The target is a secretion system C-terminal sorting domain-containing protein from Flavobacteriales: MRNIIFFIFYIFIGITQLSAQTGTRHNPMSLQNEEKVVLISPNPATNQITVNASKVSTKVNSIAIYSIIGNEVLNIRPESNTVVMNVANLKKGKYIVKTFFSNGNSEVTTLIKN

The starting design is an 85-residue minibinder: SNELEEEMDILMLEMIAIMIMLIIIRIYLERLLDALEEGGGNGEIAKEIEKERERLVKMYHKLQKMKKFLAKKMAKVAKKMAKSQ

Predicted complex (target, then binder):
Amino acid sequence: MRNIIFFIFYIFIGITQLSAQTGTRHNPMSLQNEEKVVLISPNPATNQITVNASKVSTKVNSIAIYSIIGNEVLNIRPESNTVVMNVANLKKGKYIVKTFFSNGNSEVTTLIKN
Amino acid sequence: SNELEEEMDILMLEMIAIMIMLIIIRIYLERLLDALEEGGGNGEIAKEIEKERERLVKMYHKLQKMKKFLAKKMAKVAKKMAKSQ
Repeated sequence: MRNIIFFIFYIFIGITQLSAQTGTRHNPMSLQNEEKVVLISPNPATNQITVNASKVSTKVNSIAIYSIIGNEVLNIRPESNTVVMNVANLKKGKYIVKTFFSNGNSEVTTLIKN
Repeated sequence: SNELEEEMDILMLEMIAIMIMLIIIRIYLERLLDALEEGGGNGEIAKEIEKERERLVKMYHKLQKMKKFLAKKMAKVAKKMAKSQ
């Protein structure tokens, strides 16, 4: 009982330290793909969205939509880099859309559902 | 019995603590999504925010497993308390 309370307190301290680190600094010499290649419209959405990655020739392997707590609510394996997804059945709120490319890269975009 | 009542009280406190932590994690996840929205969704900062989001999601699910385990333990104690009457 004291042990589980200390464990919870330890997790809480860990969360607060990581939040502070996330907001303080980044290495300006990091190499990364800074150009956004996945565009989602409309956003906010009501019934459907278009996920457009046609700017690049790398194939989209899959597109997944997650709730804020990480539950996968939609997943498709498209045949094109321009894809229409039906989101009418998603509850109103904020979501993460993760686009997985054939080269192992992925891109994360936020989605607001009305 | 007094021992079973004490055990149930401790388990209820542990359950409340887990539920508070789940709420705190949900609030932080919402703030991270807001930060991704502001940041434009790419770059080093966006990747760091997504890494932190994934870490918090893992913690959330670990606490949910602990919550389920604790609920089962509370059910066993409640059954013993009913038999001791």

The site has two parts. The target's N-terminal helix offers a hydrophobic face, including Ile4, Phe7, Ile11 and Ile15. Its strands and loops offer another greasy patch, Ile68, Ile69 and Ile96, bordered by Lys94 and Lys98. The binder meets both with two helices joined by a loop.

All structures and outcomes here are computed predictions, not laboratory measurements. Each round compares a variant with the template, the best design so far.

What happens with I10L in the binder's first helix and H61Y in its second?

The pair ranks lower and is dropped. Binder Ile10 has no steady contact, while His61 hydrogen bonds to the backbone of target Ile69. A larger tyrosine may not reproduce that bond, but the variant cannot be placed reliably on the target, and either swap could be responsible.

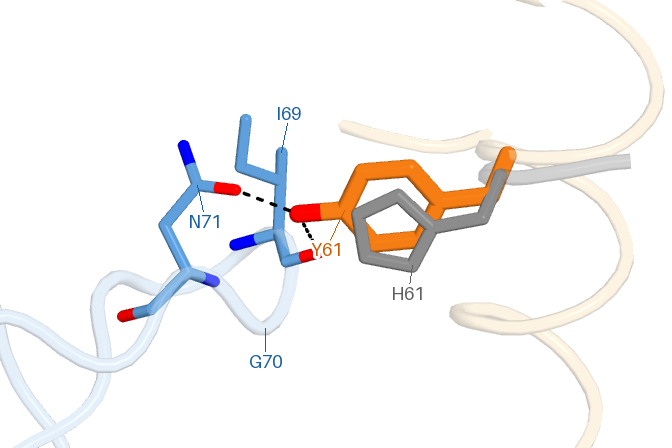
H61Y is shown near target Ile69, Gly70 and Asn71, with the old side chain gray, the new one orange and target residues blue. Throughout, dashed lines are the polar contacts of just the one model drawn; some don't hold up in repeat predictions, and the text doesn't count them.

How does L33A, in the first helix, fare?

It ranks higher and becomes the template. The leucine lies against target Ile68, Lys94 and Ile96. Alanine keeps only Lys94 of these, but its backbone gains a hydrogen bond to target Thr110. A smaller side chain may let the helix settle closer to the strands, although binder Met21 loses touch with target Ile8.

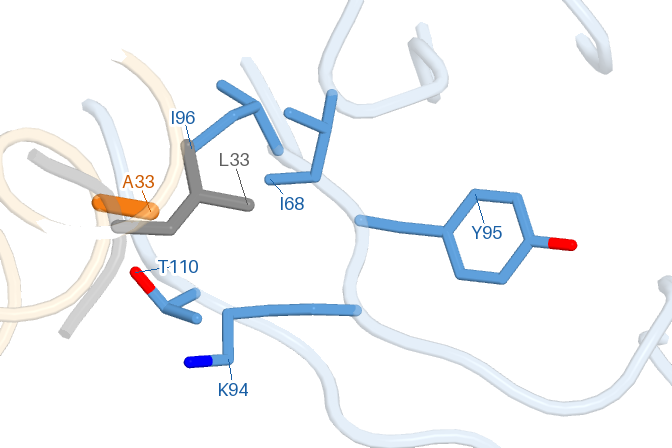
L33A is shown with target Ile68, Lys94, Ile96 and Thr110.

What if two loop glycines become arginines, G40R and G43R?

The ranking hardly moves, and the template stays. The glycines only graze target Lys36 and Glu34. Binder Arg40 forms a salt bridge with target Glu107 but also sits against the positive Lys36, so attraction and repulsion may cancel. Binder Arg43 finds no lasting partner.

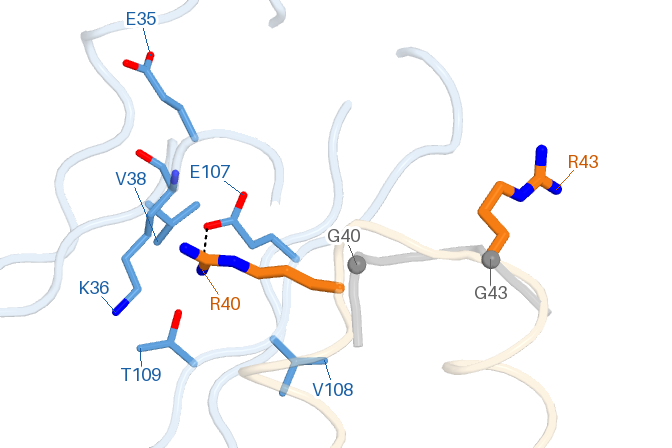
G40R and G43R are shown near target Lys36 and Glu107, with the old binder laid onto the new pose.

What comes of E14Y in the first helix with I45D in the second?

This variant ranks higher, and both swaps are carried forward. Binder Glu14 touches target Ile4, whereas the tyrosine rests on target Met1 and Ile5, a hydrophobic setting that plausibly suits a ring better than a charge. Binder position 45 has no steady contact before or after. The whole pose shifts, bringing binder Leu11, Met21 and Glu30 against target Met1, Ile8 and Lys94, respectively, while binder Ala33 loses its hydrogen bond and Glu54 its salt bridge. Neither swap can take sole credit.

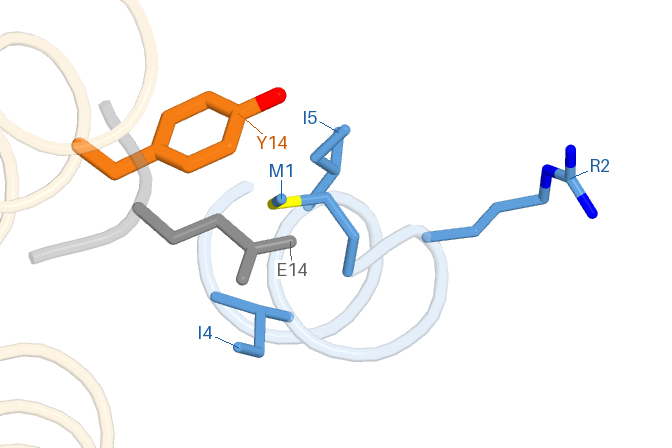
E14Y is shown with target Met1, Ile4 and Ile5.

What do two lysines, L29K and E30K, do in the first helix?

The design ranks far lower and is set aside. In the template, binder Leu29 nestles against target Ile68 and Ile69, and binder Glu30 against target Ile68 and Lys94. The variant has no dependable pose. Placing charge on the isoleucines and adding positive charge beside target Lys94 are both plausible costs.

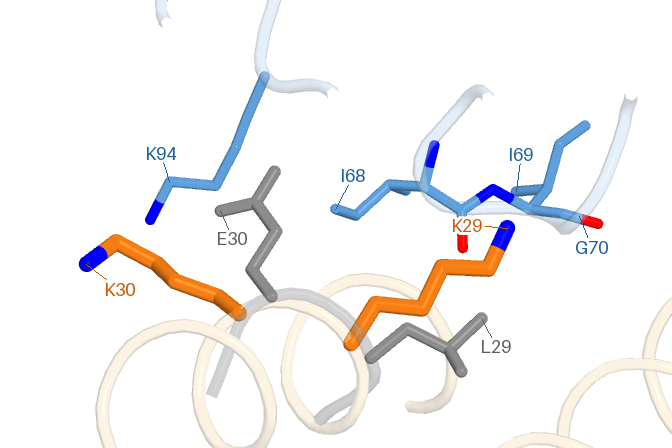
L29K and E30K are shown near target Ile68, Ile69 and Lys94, with the variant laid onto the earlier pose.

How do V57S and K62E, both in the second helix, compare?

Together they rank far lower, so neither is kept. Binder Val57 sits against target Ile69 and Gly70, which the smaller, polar serine merely brushes. Binder Lys62 lies along target Phe7, a contact glutamate does not hold. Binder Leu36 also loses target Val108. Weaker nonpolar packing probably explains the fall, though the swaps' shares are unknown.

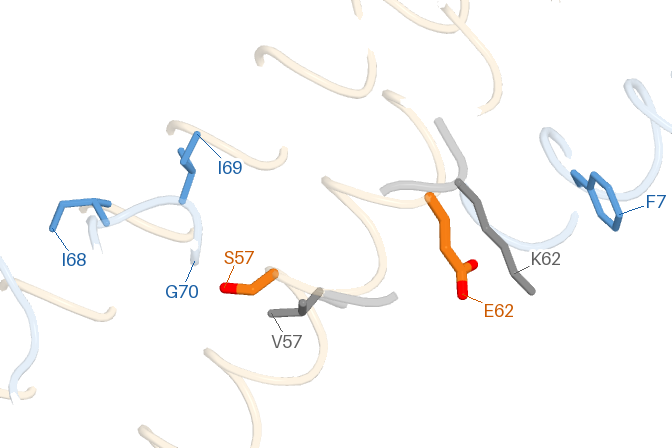
V57S and K62E are shown with target Phe7, Ile68, Ile69 and Gly70.

What about L29F alone, in the first helix?

It ranks far lower, and leucine stays. The template's contact with target Ile68 and Ile69 gives way to an uncertain placement of the binder. Phenylalanine is hydrophobic too, so this spot appears to select for size and shape as well.

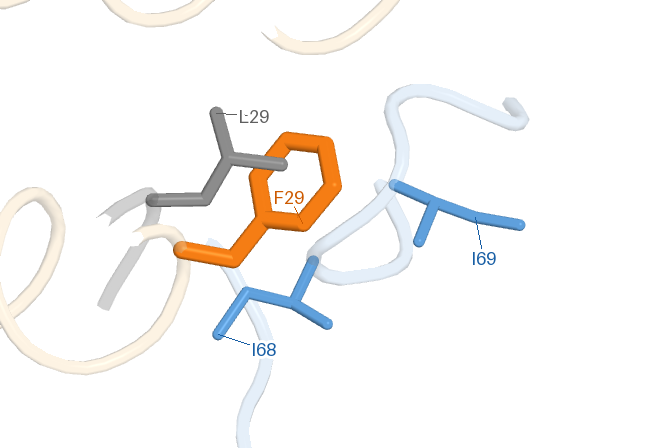
L29F is shown beside target Ile68 and Ile69.

Where do E37L in the first helix and K67Q in the second leave the design?

It ranks higher and takes over as the template. Binder Glu37 touches target Thr109 and hydrogen bonds to target Lys36 and Thr110. Leucine trades these bonds for packing against target Thr110 and Ile112, whose methyl groups may suit it better. Nearby, binder Ala33 regains its bond to target Thr110, binder Gly41 makes a backbone hydrogen bond with target Val108, and binder Glu30 forms a salt bridge with target Lys94. Binder position 67 has no steady contact either way, but this round alone cannot separate the swaps.

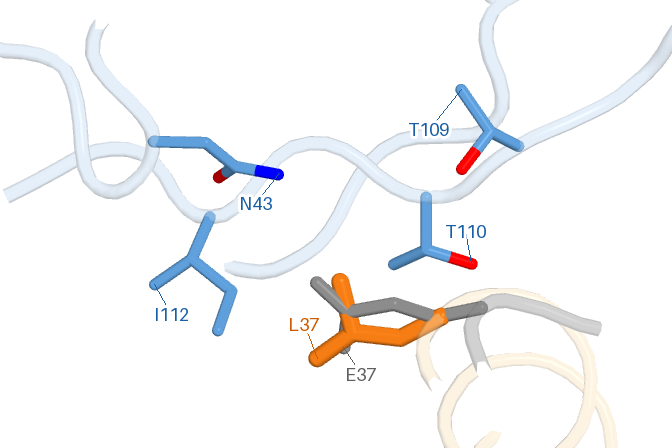
E37L is shown near target Thr109, Thr110 and Ile112, with the old binder laid onto the new pose.

What does E52I do in the second helix?

It ranks about level and is not adopted. The glutamate skims target Leu18 and Gln21, while isoleucine makes fuller contact with Leu18. That gain may be offset elsewhere: binder Glu48 loses its salt bridge to target Arg25, and binder Phe69 leaves target Ile4.

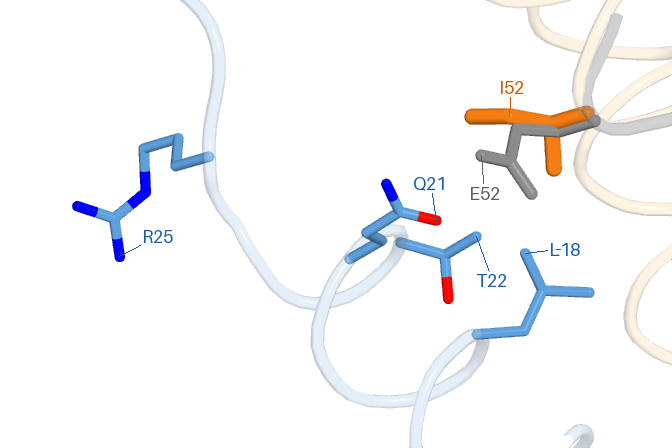
E52I is shown with target Leu18, Gln21 and Arg25.

How does the design respond to R31K in the first helix?

Its rank is essentially unchanged, and the template stands. Neither side chain holds a target contact and the charge is conserved, which fits the result. Binder Lys62 picks up target Phe7 without evident benefit.

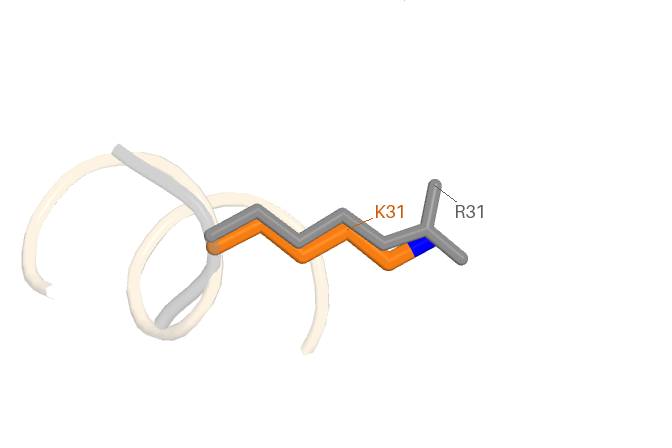
R31K is shown with no target residue close enough to draw.

What if E52I is paired with M66L, further along the second helix?

The pair ties roughly with the template and is not kept. Binder Ile52 again meets target Leu18, with the same losses elsewhere. Binder Met66 touches target Phe7, but leucine there has no steady partner. That contact may be dispensable, or compensated by new ones such as a backbone hydrogen bond from binder Gly43 to target Glu34.

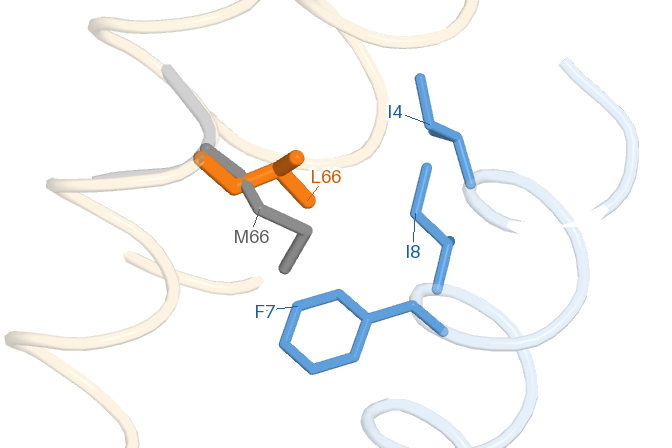
M66L is shown with target Ile4, Phe7 and Ile8.

What follows from G43I in the loop?

The rank stays about the same, so glycine remains. Where glycine only brushes target Glu34, isoleucine bonds to it backbone to backbone and leans on both it and target Glu107. However, binder Gly41 loses its bond to target Val108, so the loop seems to exchange one attachment for another.

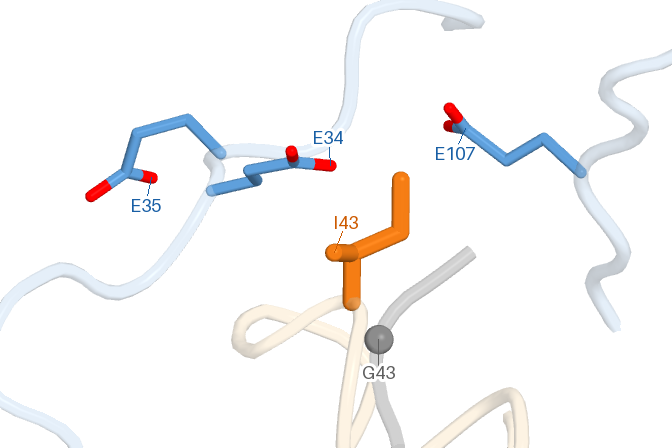
G43I is shown with target Glu34, Glu35 and Glu107.

How do Y60M and L70I fare in the second helix?

They rank far lower and are discarded. Methionine still touches target Ile69, as the tyrosine does. Binder Leu70 rests on target Ile4, but isoleucine does not, and neighboring binder Phe69 loses Ile4 too. A looser hold on the target's helix may be the cause, though losing the aromatic ring could also matter.

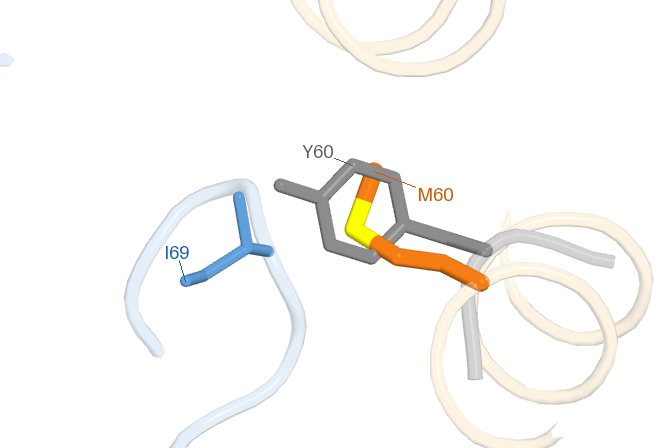
Y60M is shown beside target Ile69.

What about L37Y in the first helix with G41A in the loop?

This variant ranks alongside the template, which stays. Tyrosine keeps leucine's contacts with target Thr110 and Ile112 and also reaches target Asn43, while alanine lacks glycine's backbone bond to target Val108. Binder position 37 apparently has room for a ring, although a gain and a loss could be masking each other.

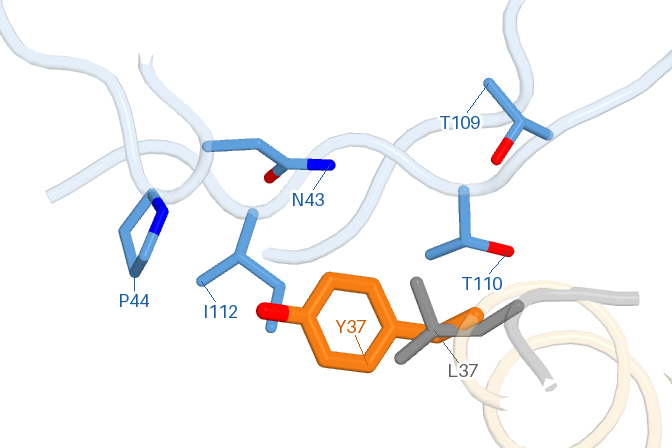
L37Y is shown with target Asn43, Thr110 and Ile112.

What does the charge reversal D45K do early in the second helix?

It makes little difference to the rank and is left out. Aspartate only skirts target Arg25 and Ser30, and lysine has no steady contact. Binder Glu48 loses its salt bridge to target Arg25, suggesting that neither this bridge nor the charge at position 45 is decisive.

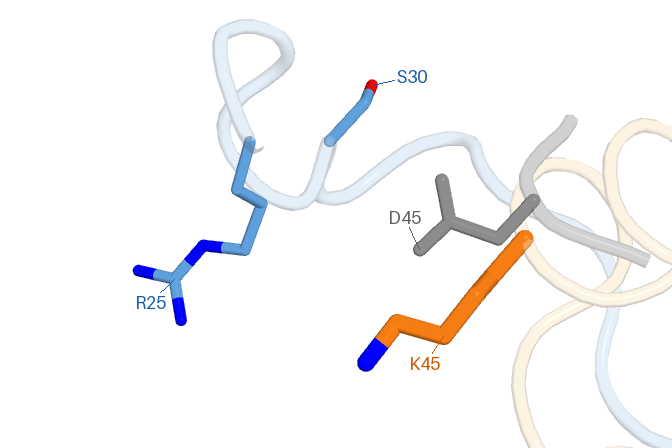
D45K is shown near target Arg25 and Ser30.

What happens with the adjacent second-helix swaps L63R and Q64E?

The result ranks far lower, leaving the template in place. Binder Leu63 sits against target Ile11, while binder Gln64 scarcely reaches target Ile69. No reliable pose emerges for the variant. Arginine's charge on the target's hydrophobic helix is a likely problem, but the glutamate may contribute.

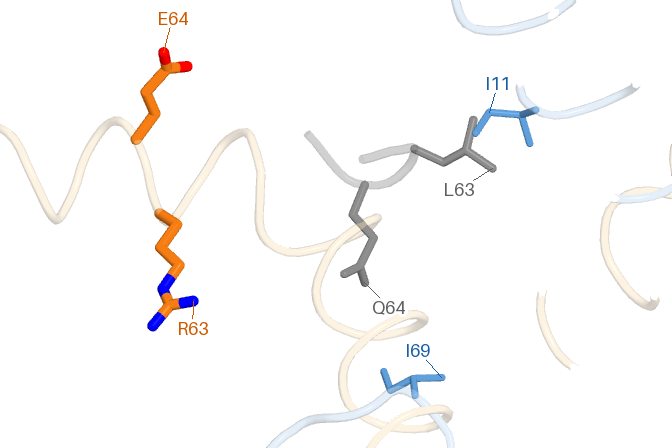
L63R and Q64E are shown near target Ile11 and Ile69, with the variant laid onto the earlier pose.

How does Y28R, in the first helix, compare?

It ranks about the same and is not carried forward. Like tyrosine, arginine lies against target Leu18 and hydrogen bonds to target Ser19, and it adds a bond to target Thr22. A long side chain with a polar tip seems able to do the same job.

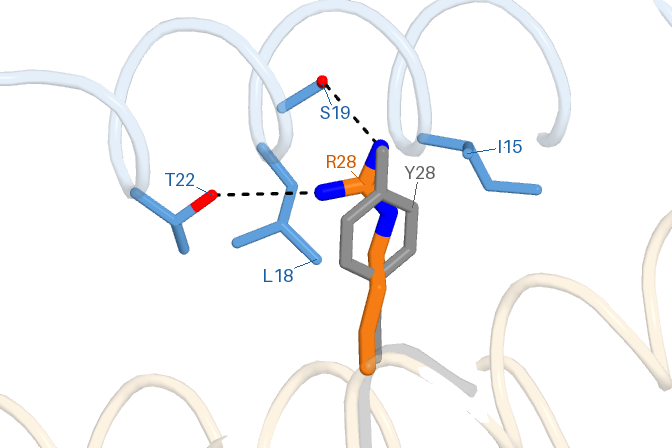
Y28R is shown with target Leu18, Ser19 and Thr22.

What if L37E returns glutamate to the first helix?

The design ranks lower, so leucine is retained. Glutamate recovers its hydrogen bonds to target Lys36 and Thr110 but gives up target Ile112. The salt bridge from binder Glu30 and the backbone bonds from binder Ala33 and Gly41 also disappear. Because binder Gln67 is unchanged, this round isolates leucine's advantage, which may lie in seating the surrounding segment against the strand.

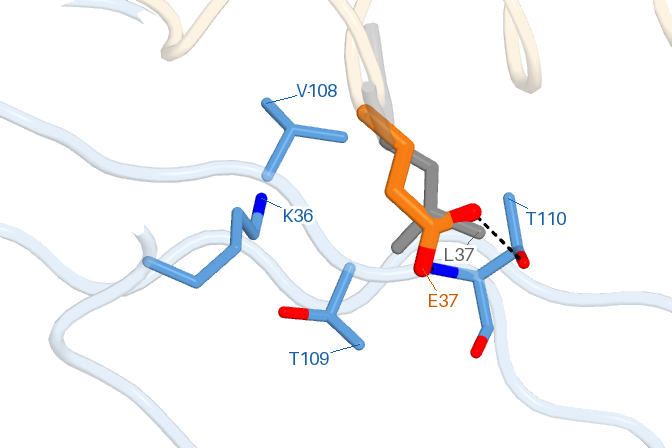
L37E is shown near target Lys36, Thr109 and Thr110, with the old binder laid onto the new pose.

The best design overall carries E14Y, L33A, E37L, I45D and K67Q, ranks far higher than the start, and has a confidently predicted interface: SNELEEEMDILMLYMIAIMIMLIIIRIYLERLADALLEGGGNGEDAKEIEKERERLVKMYHKLQKMQKFLAKKMAKVAKKMAKSQ

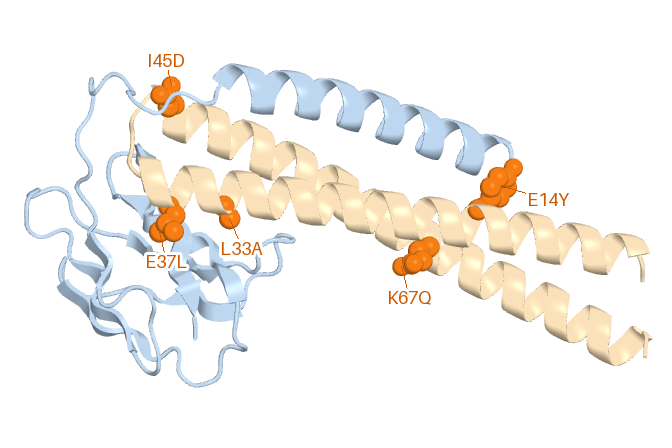
The whole final complex is shown with the target pale blue, the binder pale orange and the side chains that differ from the start as orange spheres.

The predictions favor a binder that fits both hydrophobic patches closely. Against the target's strands and loops, they favor leucine at binder position 29, a small alanine at 33, and leucine over glutamate at 37, where tyrosine also appears tolerated. Binder Val57, Tyr60 and His61 gather around target Ile69, while acidic binder residues at 30, 34, 50 and 54 pair with target Lys94 and Lys98. Along the target's helix, the favored design has tyrosine at 14 and leucines at 63 and 70, although the evidence for these, as for 57, 60 and 61, comes from paired swaps.

The predictions argue against phenylalanine at binder position 29 and, less directly, against charged or polar replacements at 29, 57 and 63. Extra contacts from the binder's loop or from positions 28 and 52 bring no clear gain, so each new contact is best weighed against what it displaces.